# Reshaping a nanobody against a (2Fe-2S)-binding protein

The target was a (2Fe-2S)-binding protein from Actinomycetes, possibly one domain of it.

Target sequence: MPTVTFVSIDGSRHTADARVGESVMAAAVRNGVPGIIGECGGNASCATCHVYVGEDFMPLVGPPGDLEDDMLDLAVSDRRPTSRLSCQISVTDALNGLAVETPKEQP

Starting nanobody, numbered sequentially rather than by an antibody scheme: QVQLQESGGGLVQAGGSLRLSCAASGSDLDIYAMGWYRQAPGKQRELVAAILNSGRTYYANSVKGRFTISRDNAANTVYLQMNSLKPEDTAVYYCNVYIIVDGRYLKEYWGQGTQVTVSS

The two are predicted to dock like this:
């Protein structure tokens, strides 16, 4: 199973086993990772699953699509080049070891 | 606007070598990463190799040890040296660049693609 590591706002790390094909948000919620809420259920209509993708994984993850990009711009005040909505990132074998940082505040 | 120009593709025998190049042009380019993707017919596009602005590199397992990515920062040009080519490397190879805009956005640009055909 691929693993995903979530680095929380207090510096603590939560490593979760993820299922290929599920979203990074779904893995986080299933494993009780703090700071990822998924208020809208993962359809990119809110920003409560915002994460910063680890630099080394950005070529594999890629930038957000248009809808996600608009939502990040609307709802995320601390947006970085690595910002993604974790509900829009599907786990693959290539993403094994993916590290993401949860933001200080969710909107 | 950013423009990408790939070159270096072609037909080569198995075991041979090719060198791809891709030059990025545009003003005020804040390049985050440059890389190469490939797509064989009926398959999804896959990342082959990437080089980040930091100099860190990534290679797909299928090409590790055979392909080398490098860049010329002054020319905003990325290269892919492809050695020990196999028929399974046959694909259209696309140059890709990620640009940071306003310190917060990541914009993605693609080249037109260059065909690489490896005959047995």
């Amino acid at each position: 199973m691929p693993t995903v590591t979530f680095v929380s706002i207090d510096g603590s790390r939560h490593t979760a086993d993820a299922r290929v094909g599920e979203s990074v948000m779904a893995a986080a919620v299933r494993n009780g990772v703090p700071g990822i809420i998924g208020e809208c259920g993962g359809n990119a209509s809110c920003a409560t699953c915002h994460v910063y993708v680890g630099e080394d994984f950005m070529p594999l993850v890629g930038p957000p699509g248009d809808l996600e990009d608009d939502m990040l711009d609307l709802a995320v005040s601390d947006r970085r080049p690595t910002s993604r909505l974790s509900c829009q990132i599907s786990v693959t074998d290539a993403l094994n070891g993916l590290a993401v940082e949860t933001p200080k505040e969710q909107p | 606007q950013v423009q990408l120009q790939e070159s270096g593709g072609g037909l080569v025998q198995a075991g041979g070598s090719l060198r791809l190049s891709c030059a990025a042009s545009g003003s005020d380019l804040d390049i985050y990463a440059m890389g190469w993707y490939r797509q064989a017919p009926g398959k999804q596009r896959e990342l082959v190799a990437a080089i980040l602005n930091s100099g860190r590199t990534y290679y797909a397992n299928s090409v590790k040890g055979r392909f080398t990515i490098s860049r010329d920062n002054a020319a905003n040009t990325v290269y892919l040296q492809m050695n020990s080519l196999k028929p399974e490397d046959t694909a259209v190879y696309y140059c890709n660049v990620y640009i940071i805009v306003d310190g917060r956005y990541l914009k993605e640009y693609w080249g037109q693609g260059t065909q690489v055909t490896v005959s047995s």

All structures and binding effects described here were computed, and none was measured at the bench.

## CDR2 and CDR3 contacts

The first design, S54T+I100R+R104F, was predicted to bind far worse than the starting nanobody, which remained the template. No reliable complex was modelled. In the template, binder I100 lay against the target's P81, while S54 and R104 only grazed the target. An arginine at position 100 may have suited that nonpolar ring poorly, but the three changes could not be separated.

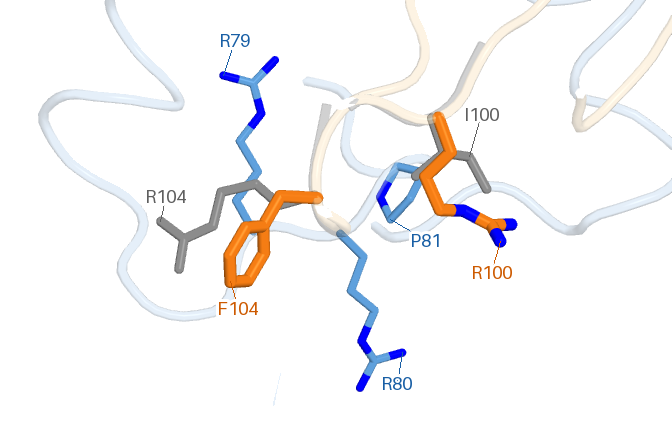
R104F and I100R overlaid on the template's pose near target R79, R80 and P81, with old side chains gray, new ones orange and target residues blue. The close-ups each come from a single predicted structure, whose polar contacts are dashed; only those that persist from model to model count as bonds in the text.

Y58F+I100F+R104K also had a far lower predicted affinity, and its placement was uncertain. Binder Y58, which rested on the target's L60, lost only a hydroxyl, position 100 stayed nonpolar, and position 104 stayed positive. Preserving broad chemical character was thus insufficient, perhaps because shape mattered too.

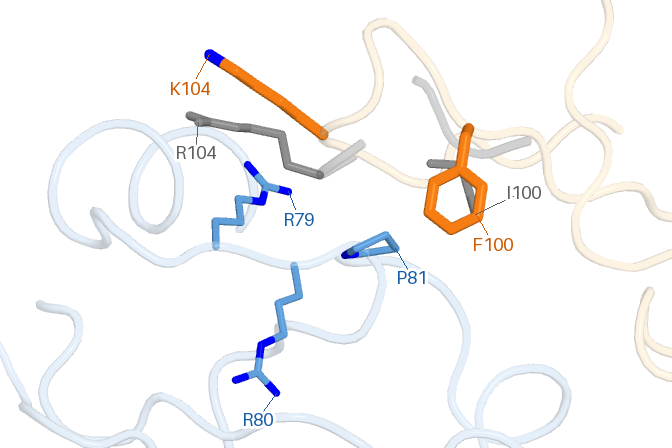
R104K and I100F overlaid on the template's pose beside target R79, R80 and P81.

Y58D alone was inferior by the score and gave no dependable pose. It replaced the ring covering the target's L60 with a short carboxylate, probably a poor partner for leucine and unwelcome near the target's acidic D56.

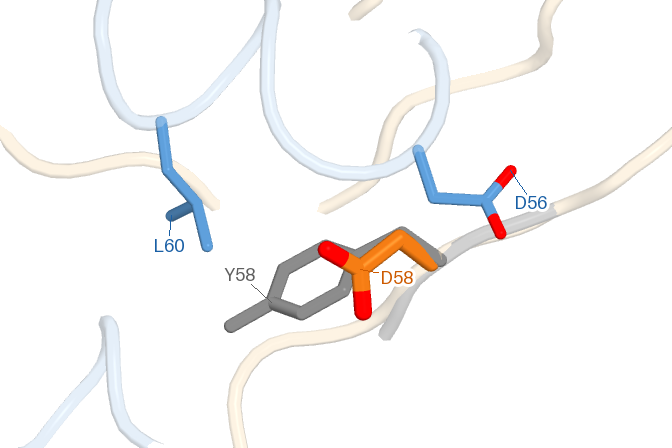
Y58D with target D56 and L60.

With L52I, predicted affinity was essentially unchanged, and the template was kept. The isoleucine preserved the leucine's contact with the target's E55 and added one with P59, but binder Y98 lost its own contact with that proline. Gain and loss may have cancelled.

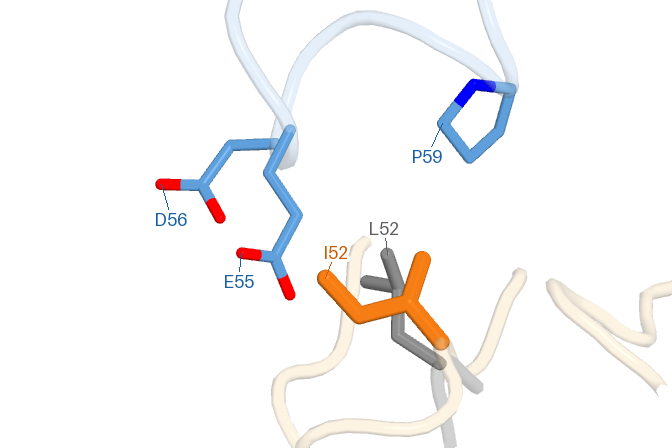
L52I with target E55, D56 and P59.

## CDR3 and the target's prolines

The L106K design was predicted to bind far worse and could not be placed with confidence. Binder L106 had only brushed the target's M58, P63 and P81, but all three are nonpolar. A charged amine there would plausibly give up water without finding a partner.

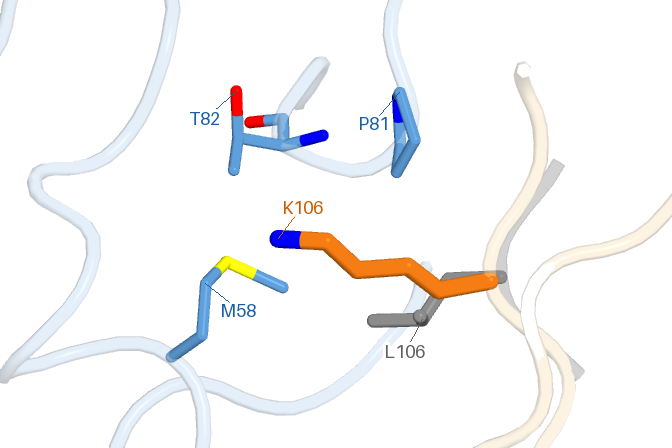
L106K overlaid on the template's pose near target M58, P81 and T82.

L52I+Y98L+R104Y was far inferior by the score, again without a settled pose. Since L52I had been neutral alone, suspicion fell on the other changes. Binder Y98 had spanned the target's P59 and P63, and a leucine lacks the flat aromatic face that fits proline rings well.

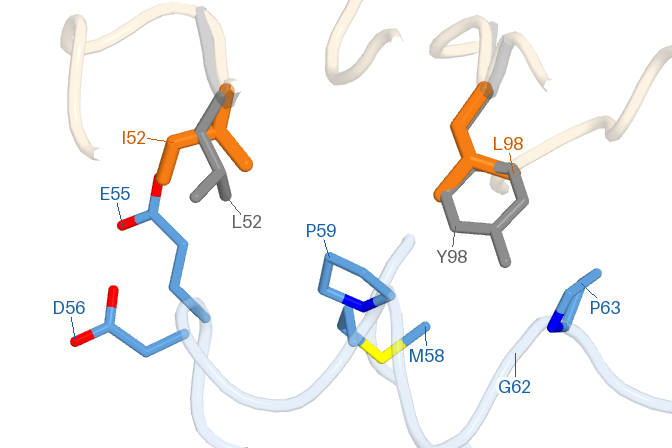
Y98L and L52I overlaid on the template's pose with target E55, D56, M58, P59, G62 and P63.

For Y98R+R104Q+Y105N, predicted affinity fell steeply, and no credible complex emerged. Besides the ring at position 98, this design removed binder Y105, which had hydrogen-bonded to the target's D73 and lain against D73 and R79. Losing both aromatic contacts was probably costly, although the change at 104 may have contributed.

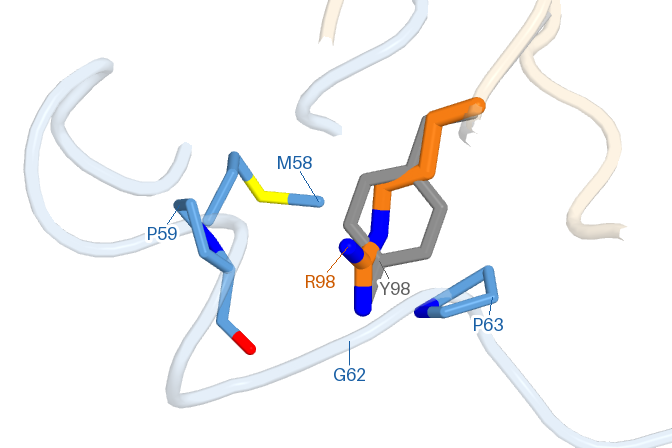
Y98R overlaid on the template's pose near target M58, P59, G62 and P63.

L106V was predicted to bind worse. The valine sat against the target's P63 and P81 more firmly than the leucine had, so the contacts did not readily explain the decline. Nonpolar character alone was evidently not enough here.

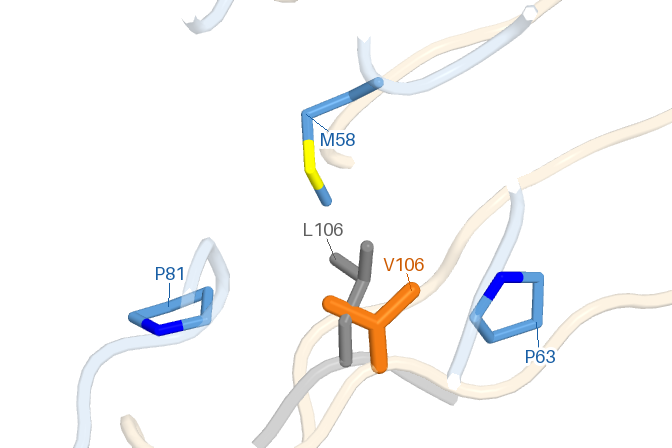
L106V with target M58, P63 and P81.

Y32S+K107W+E108G gave a lower predicted affinity and an uncertain pose. It altered three contacting binder residues: Y32 against the target's M58, K107 in a salt bridge with D69, and E108 against P63. Any of these losses could have been responsible.

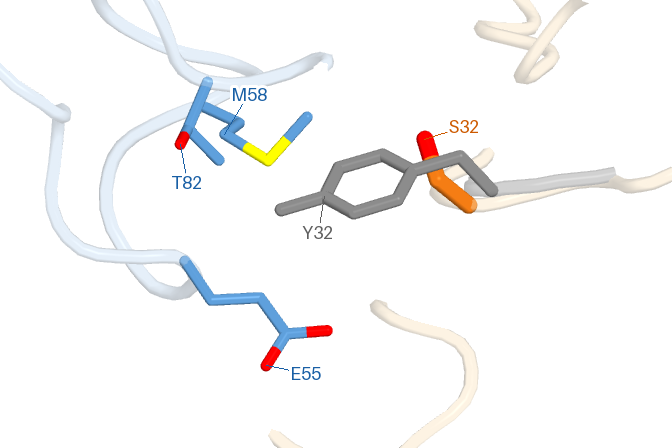
Y32S with target E55, M58 and T82.

R104D alone was predicted to bind far worse, with no trustworthy pose. The arginine's faint contacts with the target's R79, R80 and P81 did not explain this, since nearby arginines might have welcomed an aspartate. The target's overall acidity may have mattered more. Every earlier design that replaced R104 had also fared badly, though always with other changes.

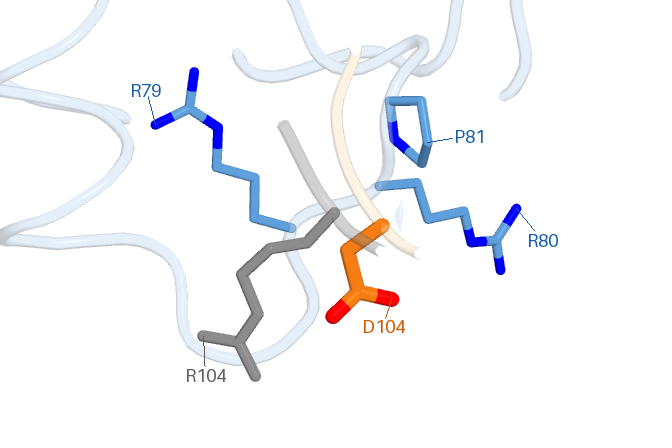
R104D overlaid on the template's pose beside target R79, R80 and P81.

## CDR2 opposite the target's D56

R56N was superior by the score and became the template. The binder's arginine had formed a salt bridge with the target's D56, whereas the asparagine hydrogen-bonded to it and remained in close contact. A short, neutral amide may have engaged this carboxylate at less cost in side-chain freedom.

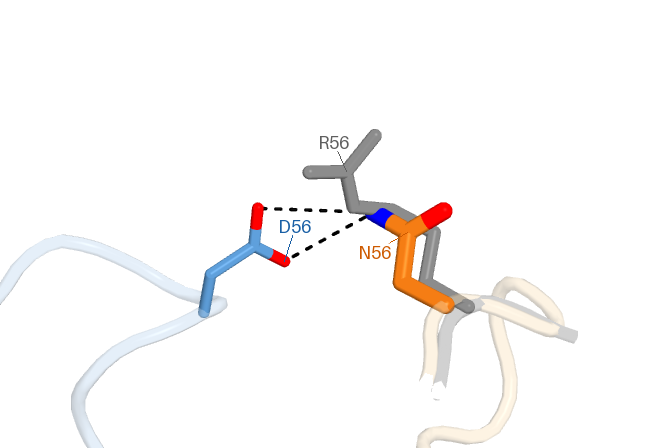
R56N with target D56.

On this template, N56L lowered predicted affinity. Leucine is similar in size but cannot supply the hydrogen bond, and it merely skimmed the target's E55 and D56. Binder Y32 also lost a hydrogen bond to the backbone of E55, and Y98 lost contact with P59. Position 56 appeared to need a polar donor.

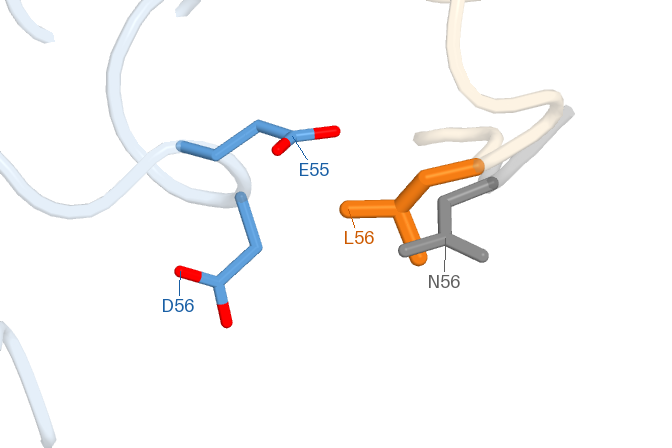
N56L with target E55 and D56.

## CDR1 and CDR3 around M58 and D73

Y32F+L106M+K107R was predicted to bind better, and all three changes entered the template. Binder F32 gave up the tyrosine's backbone hydrogen bond but still lay against the target's E55 and M58. The flexible M106 reached M58 as well as P81, where the leucine had engaged only P81. R107 turned a marginal contact with the target's D69 into a salt bridge, despite approaching the like-charged R79. Elsewhere, binder Y98 gained contact with G62, and R104 formed a salt bridge with D73. No single change could be credited.

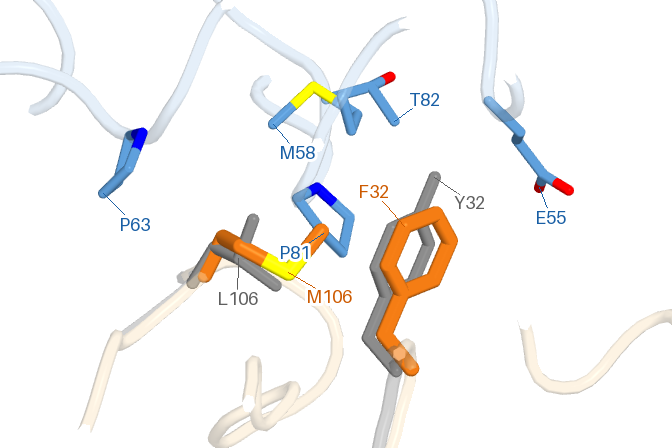
Y32F and L106M with target E55, M58, P63, P81 and T82.

Y105Q was inferior by the score. The glutamine kept the hydrogen bond to the target's D73 and the contact with R79, but no longer packed against D73. Binder R104 lost its salt bridge to D73 and instead hydrogen-bonded with the target's V76 and R79. The tyrosine ring thus seemed to supply packing, and perhaps support for its neighbour, that a hydrogen bond could not replace.

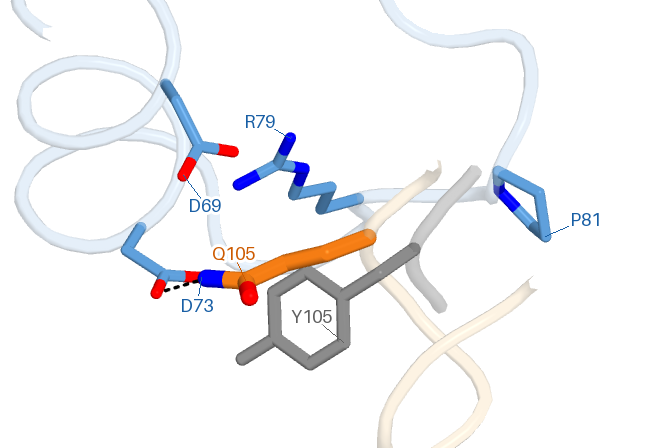
Y105Q with target D69, D73, R79 and P81.

Predicted affinity was far lower for F32Y+N56R+M106L, which restored three starting residues. Binder Y32 regained its hydrogen bond to the backbone of the target's E55, R56 regained its salt bridge to D56, and S54 bonded to E55. However, L106 made only glancing contacts, and the binder lost those of Y37 with the backbone of P59, Y98 with G62, and E108 with P63. The added polar bonds apparently could not offset a looser fit along this stretch.

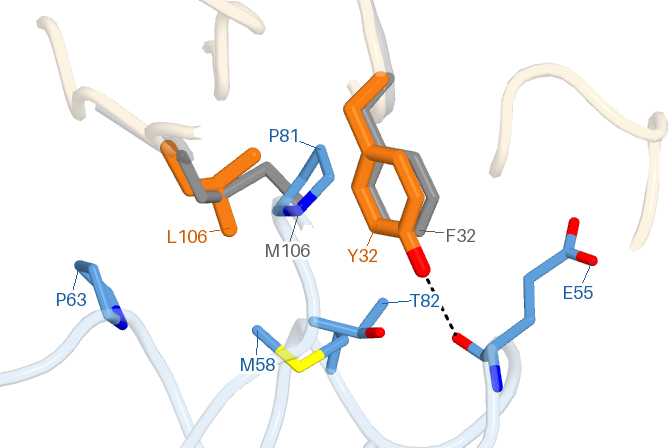
F32Y and M106L with target E55, M58, P63, P81 and T82.

## The surface around P59

The A33M design was predicted to bind better and became the template. The alanine had made no consistent contact, whereas the methionine reached the target's P59, and binder R104 also settled against R79. The longer nonpolar side chain probably filled unused space beside the proline.

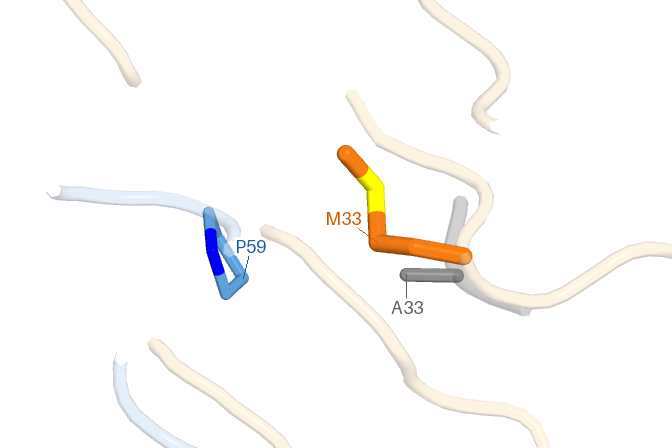
A33M with target P59.

A50I+L52R+S54N was predicted to bind worse. Binder R52 formed salt bridges with the target's E55 and D56 and a hydrogen bond to the backbone of E55, but lost the leucine's contact with P59. I50 still touched P59, and Y98 gained a bond to its backbone, while N54 made no lasting contact. Meanwhile, binder L47 left P59, Y58 left L60, and N56 lost its hydrogen bond to D56. The bulkier side chains may have displaced neighbours worth more than the new charge pairs.

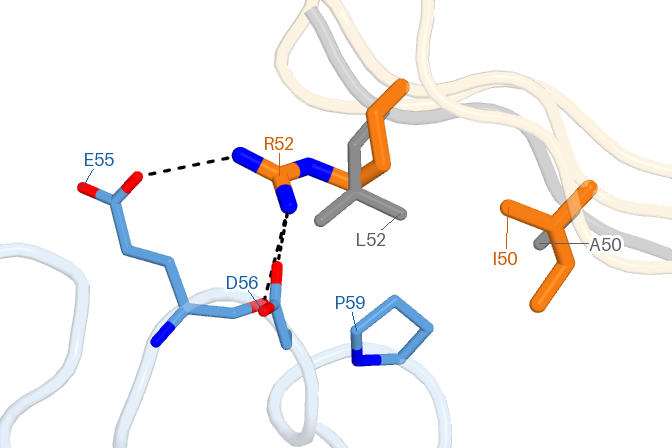
L52R and A50I with target E55, D56 and P59.

## What the target asks of a binder

The best design carried Y32F+A33M+R56N+L106M+K107R. It was predicted to bind far better than the starting nanobody, with a confidently modelled interface.

Final sequence: QVQLQESGGGLVQAGGSLRLSCAASGSDLDIFMMGWYRQAPGKQRELVAAILNSGNTYYANSVKGRFTISRDNAANTVYLQMNSLKPEDTAVYYCNVYIIVDGRYMREYWGQGTQVTVSS

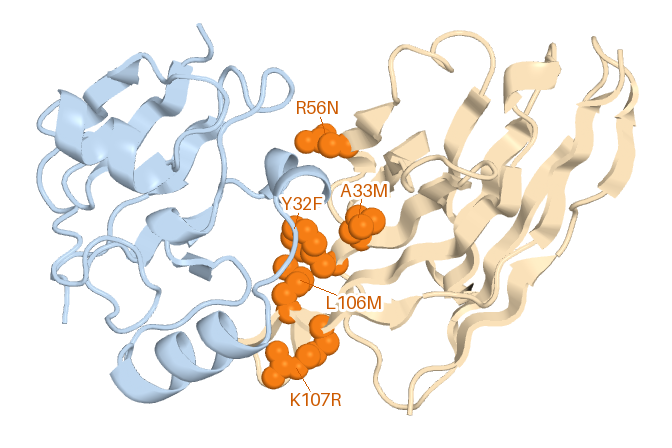
The final complex, with the target pale blue, the binder pale orange and side chains that differ from the start as orange spheres.

The predictions favored close nonpolar cover for the target's M58, P59, L60, P63 and P81. Binder F32, Y58 and Y98 supplied aromatic rings, M33 and M106 supplied flexible reach, and L47, A50, L52 and I100 completed the surface. For the surrounding acids, they favored a short amide at binder position 56 facing D56, and both R104 and Y105 facing D73. R107 paired with D69, although its contribution was never isolated.

They disfavored aspartate at binder position 58 or 104, lysine or valine at 106, leucine at 56, and glutamine at 105. Extra salt bridges to the target's E55 or D56 brought no predicted gain in designs that also loosened the packing from P59 to P63.